# A helical minibinder against L-dopachrome isomerase from Pythium oligandrum

Target sequence: MPYIKVATNLRRASFDADSVLKAFSKSLSDTFDRPEAAVMVQLEFGQDLILSGSTESCACAIMFCSHALSSTCKINTQRNPKTYAALSATMFEQFKIPANRVFLNLDDINENNWDFDGKPVGV

Starting binder sequence: SREEEEEEELAYLAEVYREFAEFYARAIARGAPAEEIRRHEEQGDRATRRLMAHIRRMARRRRN

This is the structural model for those sequences.
Amino acid sequence: MPYIKVATNLRRASFDADSVLKAFSKSLSDTFDRPEAAVMVQLEFGQDLILSGSTESCACAIMFCSHALSSTCKINTQRNPKTYAALSATMFEQFKIPANRVFLNLDDINENNWDFDGKPVGV
Amino acid sequence: SREEEEEEELAYLAEVYREFAEFYARAIARGAPAEEIRRHEEQGDRATRRLMAHIRRMARRRRN
């Protein structure tokens, strides 16, 4: 069940936030071939960000994923390039931010420390 | 192998997208004419759609 936090220093007024949320949700759903019911996207505009010494337009994201979804949502060296490519492409699609102004992190969460629908993810 | 071909296509499509997205960003930075910026944006969006379509196909075949 991927959960992504997306932050940018771009202003909310320049975007339809609902459309941006839906685009990231669909991008993750497609990337992992999982229904959107298992996806959460958090979106923050207007954040104070600096990347490579510059406050020009940029974005970051941290994606939390639990391998309790087992073989379908893995964080490893073979699968990560696809995940990074998908997220970077969605950043350009939605924000017109190039890949060198995007910082991405994948965080593998212990499934026993995560819950959805009142059930531990780790089953 | 088919798996190697898929990974090579992913790397290629990702590089094409990065290149066009960078052209867009550089055109913005130098104040290029609006038509040039729009052309780069369209190329970047097309490259992005190609990349994402390939990613969806890979994911469905491999189940991520």

All structures and binding effects described here are computed rather than measured.

## The two helices and the binder's C-terminal end

The first candidate is Ala14Leu + Glu41Ala + Arg63His, which is predicted to weaken binding. Binder Glu41 and Arg63, on the second helix, form salt bridges with target Lys96 and Asp33, and their replacements are largely uncharged. The variant has no reliable pose, so its contacts are unknown and the starting design remains the running best.

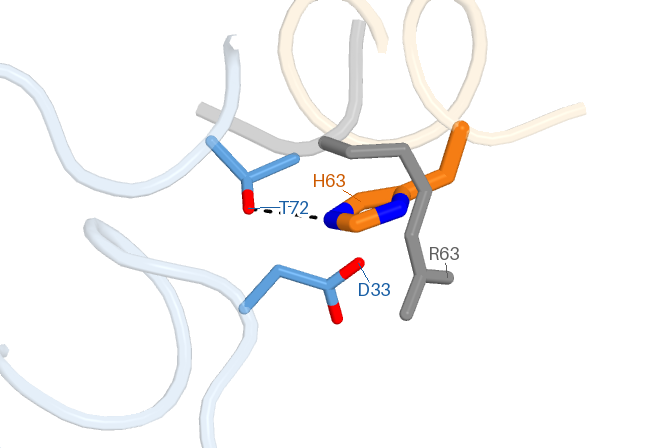
Arg63His near target Asp33 and Thr72, with the old side chain gray, the new one orange and target residues blue. Throughout, dashed lines are the polar contacts of just the one model drawn; the description keeps to bonds found in a majority of the models.

The Tyr24Phe + Ala59Ile variant loses predicted strength against the running best. Binder Tyr24, on the first helix, rests against target Phe92 and Lys96, and Phe keeps its ring but drops the hydroxyl. Ile59 adds a hydrophobic group near target Asp30 and Asp33, a possible mismatch, though the pose is too uncertain to tell.

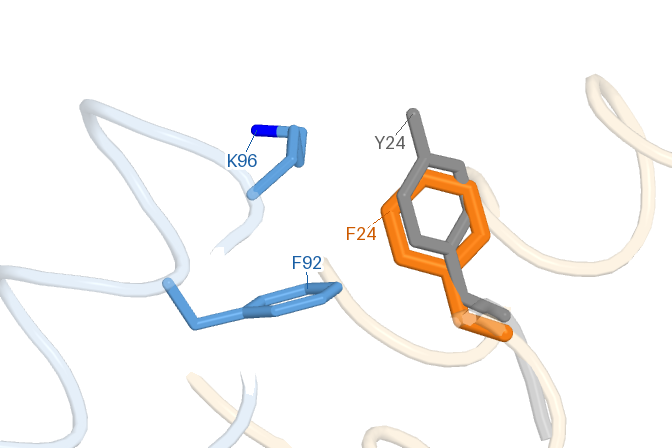
Tyr24Phe, overlaid on the earlier pose, with target Phe92 and Lys96.

With Ala14Leu + Glu41Asp + Arg62Trp introduced, predicted affinity falls. Asp41 keeps the charge but may be too short to reach target Lys96. The other edits alter binder residues that only graze target Ala85 and Arg79, and no dependable pose separates the effects.

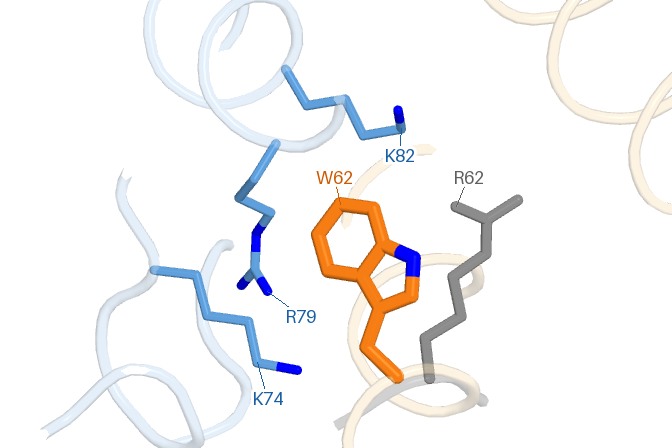
Arg62Trp near target Lys74, Arg79 and Lys82.

Relative to the running best, Ala25Val + Asp45Asn + Arg56Leu + Arg62Pro lowers predicted affinity sharply. Binder Asp45 and Arg56 give up the charges that pair with target Lys96 and Asp30. Val25 adds bulk beside target Pro98, and proline may disrupt the second helix. The binding mode is unresolved.

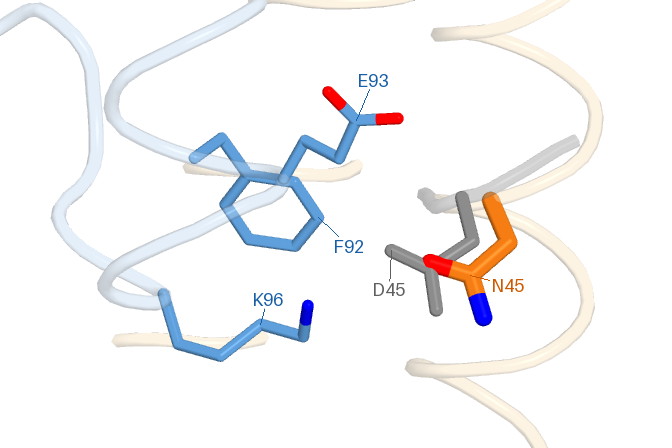
Asp45Asn, overlaid on the earlier pose, with target Phe92, Glu93 and Lys96.

On this prediction, Ile55Leu + Asn64His would make binding weaker. Binder Ile55 nestles among target Thr31, Lys82, Ala85 and Ala86, while the terminal Asn64 has no lasting contact. Leucine's different branching may fit less well, but no trustworthy pose confirms this.

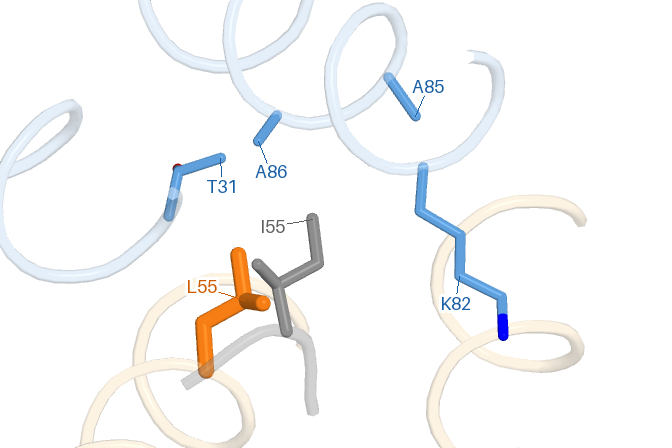
Ile55Leu among target Thr31, Lys82, Ala85 and Ala86.

The Asp45Arg + Ala59Gln variant makes a weaker predicted interaction. Binder Arg45 could repel target Lys96, the former partner of Asp45, and Gln59 brings no charge to the acidic patch nearby. The new contacts cannot be determined.

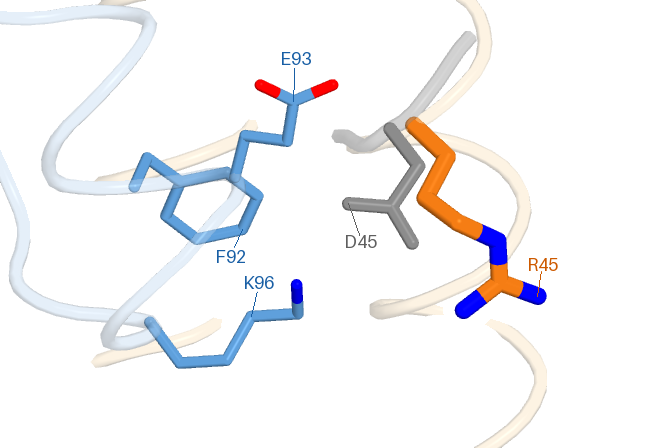
Asp45Arg, overlaid on the earlier pose, with target Phe92, Glu93 and Lys96.

## The surfaces around target Phe92 and Asp30

With Arg18Leu + Glu19Gln + Gly44Ala + Arg56Ala, computed affinity drops and the pose becomes uncertain. The first three binder positions have little or no target contact, although Gly44 lies close to target Phe92. Removing Arg56, which pairs with target Asp30, is one plausible cause.

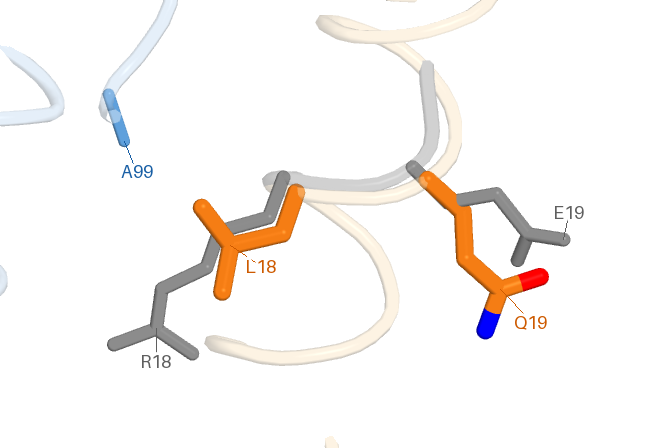
Glu19Gln and Arg18Leu, overlaid on the earlier pose, with target Ala99.

Against the running best, Tyr24Gln + Ala25Met + Asn64Met greatly lowers predicted affinity. The binder loses an aromatic ring against target Phe92 and gains a long side chain where Ala25 meets target Pro98. Either could spoil the fit, but the model settles on no clear arrangement.

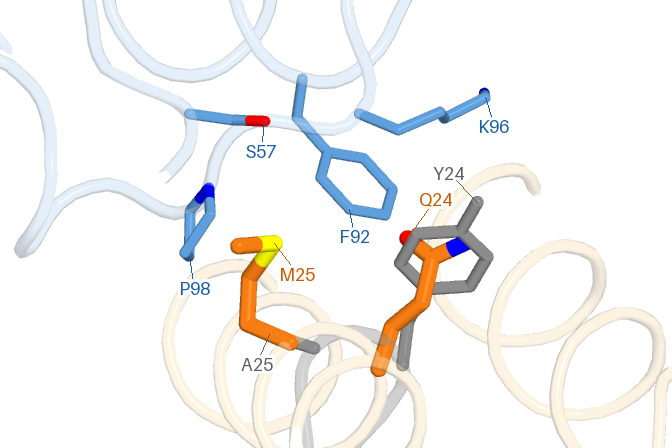
Tyr24Gln and Ala25Met near target Phe92, Lys96 and Pro98.

Thr48Lys + Ile55Thr + Asn64Leu is expected to make binding weaker. Binder Thr48 lies against target Ala89, where lysine may be too large, and Thr55 offers less hydrophobic surface than isoleucine. Without a reliable pose, both explanations are tentative.

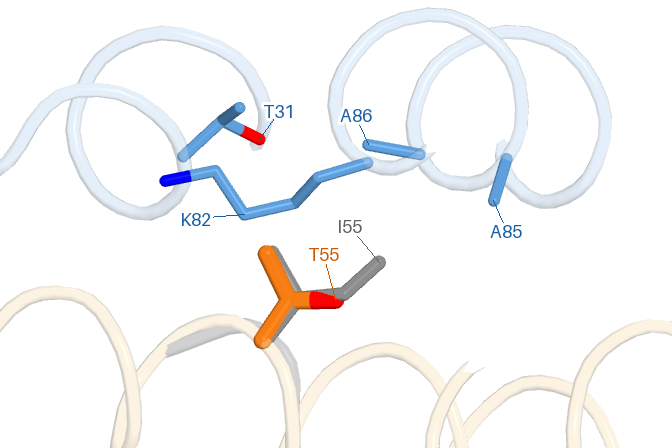
Ile55Thr, overlaid on the earlier pose, with target Thr31, Lys82, Ala85 and Ala86.

The Tyr17His + Tyr24Val variant loses modelled binding strength and cannot be placed with confidence. Binder Tyr17 hydrogen bonds to the backbone of target Ser88 and covers target Ala89 and Phe92. Shrinking both tyrosines probably leaves this surface poorly covered.

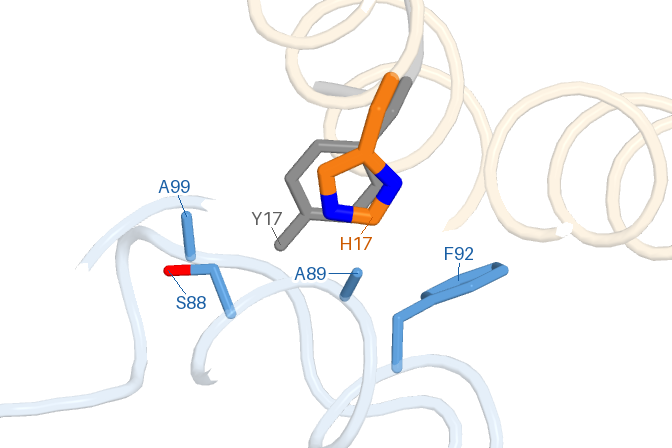
Tyr17His near target Ser88, Ala89 and Phe92.

With Arg18Leu + Gly44Ala + Arg56Glu + Ala59Arg in place, predicted affinity falls. Binder Arg59 brings positive charge toward target Asp30 and Asp33, but Glu56 turns the existing partner of Asp30 into a like charge. That may offset any benefit, though the pose is undetermined.

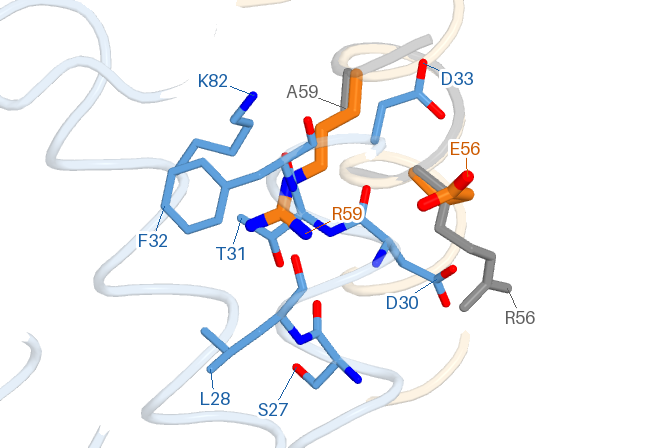
Arg56Glu and Ala59Arg, overlaid on the earlier pose, near target Asp30, Thr31 and Asp33.

Compared with the running best, still the starting design, Glu41Ala + Ala59Leu + Arg63Tyr lowers predicted affinity. The binder loses charges facing target Lys96 and Asp33, and puts a hydrophobic leucine beside the acidic patch. No firm pose shows which edit matters.

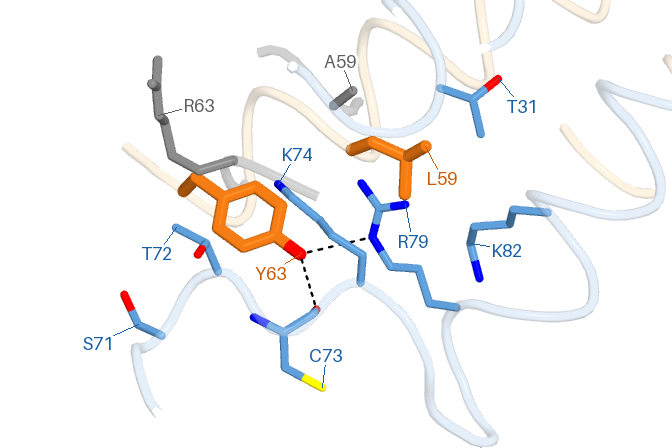
Arg63Tyr and Ala59Leu near target Thr31, Lys74, Arg79 and Lys82.

## The charged patches and the target's Ala99 loop

On this prediction, Ala11Asp + Ala59Arg would make binding much stronger. Binder position 11, on the first helix, goes from no steady contact to a salt bridge with target Lys82. Where Ala59 only brushed the surface, Arg59 bridges target Asp30 and Asp33 and hydrogen bonds to target Ser29 and the Arg34 backbone.

The pose shifts, so binder Glu7 now pairs with target Arg79 and Lys82, and binder Phe20 replaces Tyr17 and Ala21 against target Phe92. Matching charges at two separate patches probably drives the gain, though neither edit is tested alone. Unlike the earlier Arg59 candidate, this one retains Arg56. It becomes the running best.

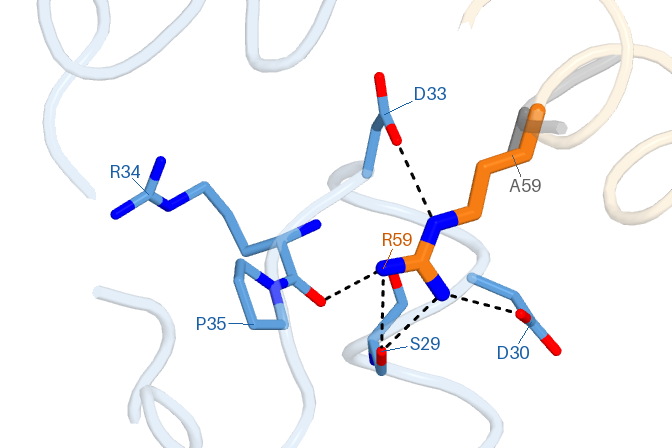
Ala59Arg with target Ser29, Asp30, Asp33 and Arg34, with the old binder overlaid on the new pose.

The Arg18Leu + Ala21Ser + Ala25Gly variant gains predicted strength over the running best. Binder Ser21 adds a hydrogen bond to the backbone of target Ala99, which alanine's side chain cannot make. Gly25 gives up contact with target Asn100, and Leu18, previously seen in weaker candidates, remains peripheral. Binder Tyr17 returns to target Phe92 in place of Phe20 and gains a hydrogen bond to target Ser88. Small residues may let the helix settle against the loop, and all three edits carry forward.

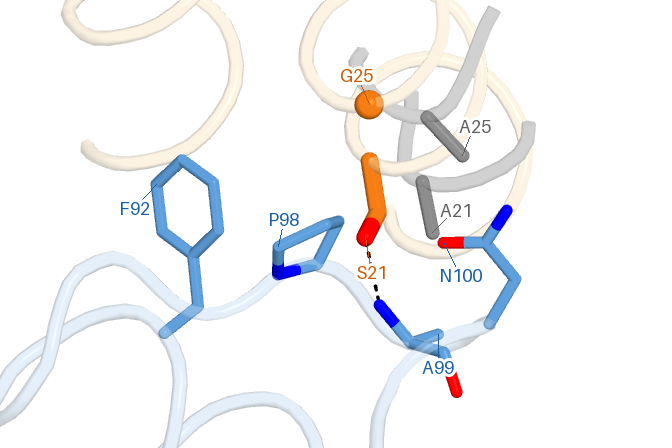
Ala21Ser and Ala25Gly near target Phe92, Pro98, Ala99 and Asn100.

With Glu7Lys + Leu10Ile introduced, predicted affinity falls steeply. Binder Lys7 forfeits the salt bridges to target Arg79 and Lys82, while Ile10 still contacts Lys82 as leucine did. Charge reversal is the likelier cause, although binder Tyr17 also loses a hydrogen bond to target Ser88.

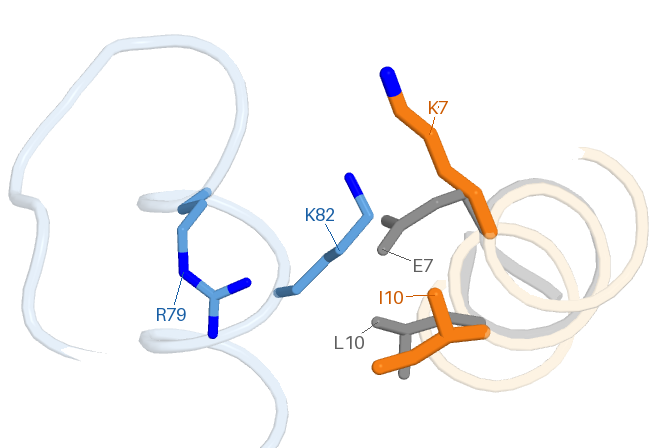
Leu10Ile and Glu7Lys near target Arg79 and Lys82.

With the running best as the baseline, Ser21Ala + Glu41Arg + Asp45Val + Arg56Glu greatly lowers predicted affinity. The binder loses its hydrogen bond to target Ala99 and its salt bridges to target Lys96 and Asp30, while Arg41 sets a positive charge against Lys96. Binder Glu56 finds target Lys26 but stays close to Asp30, where repulsion may outweigh the new pairing.

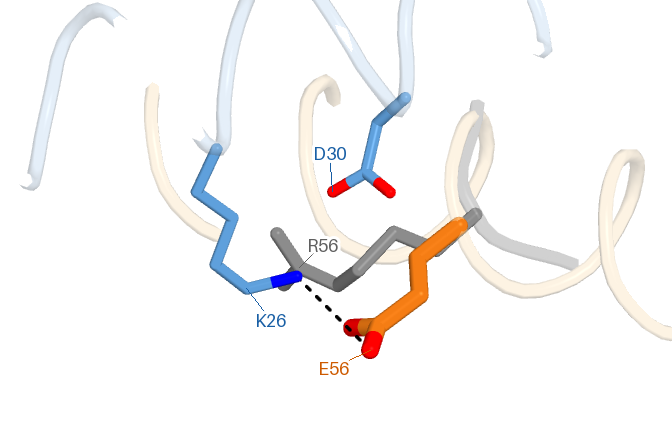
Arg56Glu with target Lys26 and Asp30.

## The middle of the interface and its edges

Gly44Met + Met52Thr is predicted to make binding much weaker. Binder Met52 reaches target Ser27 and Ala86, whereas the shorter threonine holds no contact. Met44 now presses on target Phe92, but binder Tyr17 and Tyr24 lose contacts with target Phe92 and Lys96, respectively. This suggests crowding at one position and a gap at the other.

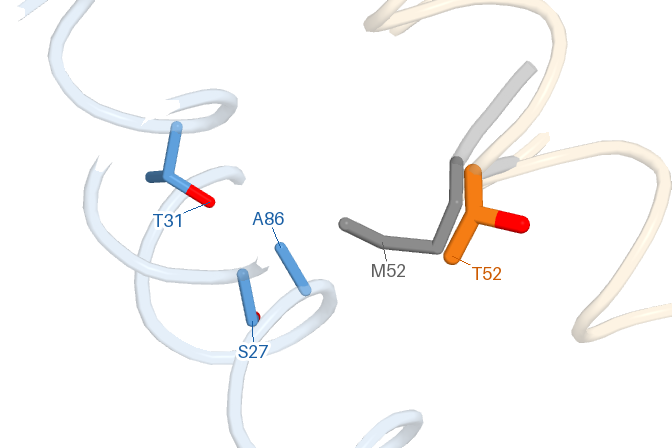
Met52Thr near target Ser27, Thr31 and Ala86.

The Glu7Gln + Leu18Phe + Arg59Phe variant loses a great deal of predicted strength. Binder Gln7 no longer engages target Arg79 and Lys82. Phe59 lies against target Thr31 and Asp33 but has none of arginine's salt bridges or hydrogen bonds. The added contact of Phe18 with target Ala85, Ser88 and Ala99 apparently cannot compensate.

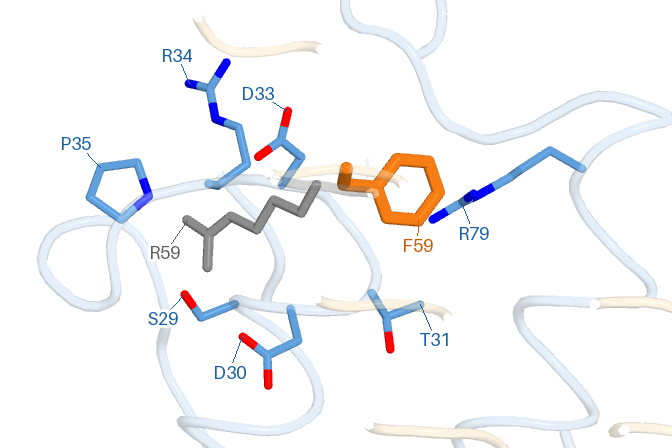
Arg59Phe near target Ser29, Asp30, Thr31, Asp33 and Arg34.

With His40Leu + Asp45Thr + Thr48Ala + Arg63Gln, predicted affinity rises. Binder Ala48 keeps its contact with target Ala89 and adds Glu93, while binder Met52 also reaches Ala89 and Ser21 meets target Phe92. Positions 40 and 63 have little target contact before or after, and Thr45 gives up the salt bridge to target Lys96, so that bridge is dispensable here. Closer packing may explain the gain, but no edit is isolated. All four are kept.

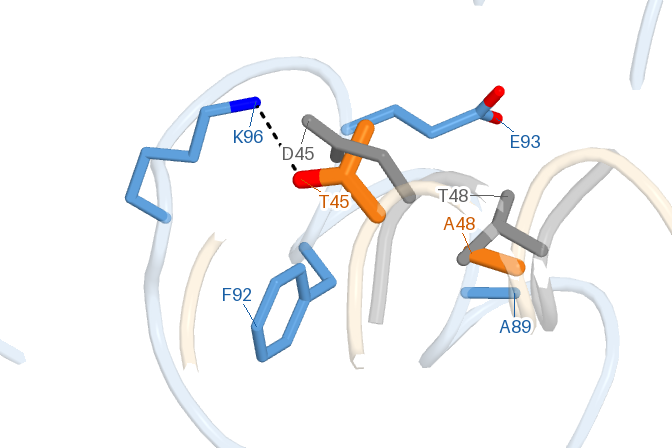
Thr48Ala and Asp45Thr near target Ala89, Phe92, Glu93 and Lys96.

## What the target asks of a binder

This last candidate is the best overall, with a confidently modelled interface and far stronger predicted binding than the start.

Final binder sequence: SREEEEEEELDYLAEVYLEFSEFYGRAIARGAPAEEIRRLEEQGTRAARRLMAHIRRMRRRRQN

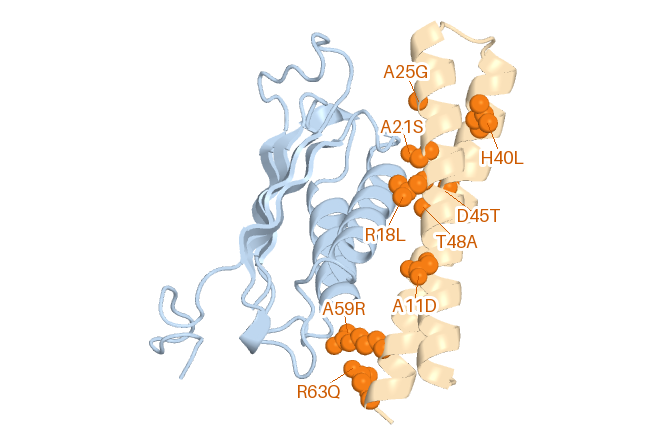
The final complex, with the target pale blue, the binder pale orange and side chains that differ from the start as orange spheres.

The predictions favor complementary charge at two patches: acidic binder residues at 7 and 11 for target Arg79 and Lys82, and arginines at 56 and 59 around target Asp30 and Asp33. Elsewhere they favor binder Tyr17 and Tyr24 over target Phe92, Ser21 bonding to the target Ala99 backbone, and hydrophobic Leu10, Leu51, Met52 and Ile55 along the target's helices. Small side chains suit binder positions 25, 44 and 48, while salt bridges from 45 and 63 appear optional.

The predictions argue against reversing or removing the charges at 7, 56 and 59, shrinking the tyrosines or Met52, and adding bulk at 25, 44 or 48. Every candidate combines several edits, so the preference at any single position remains an inference.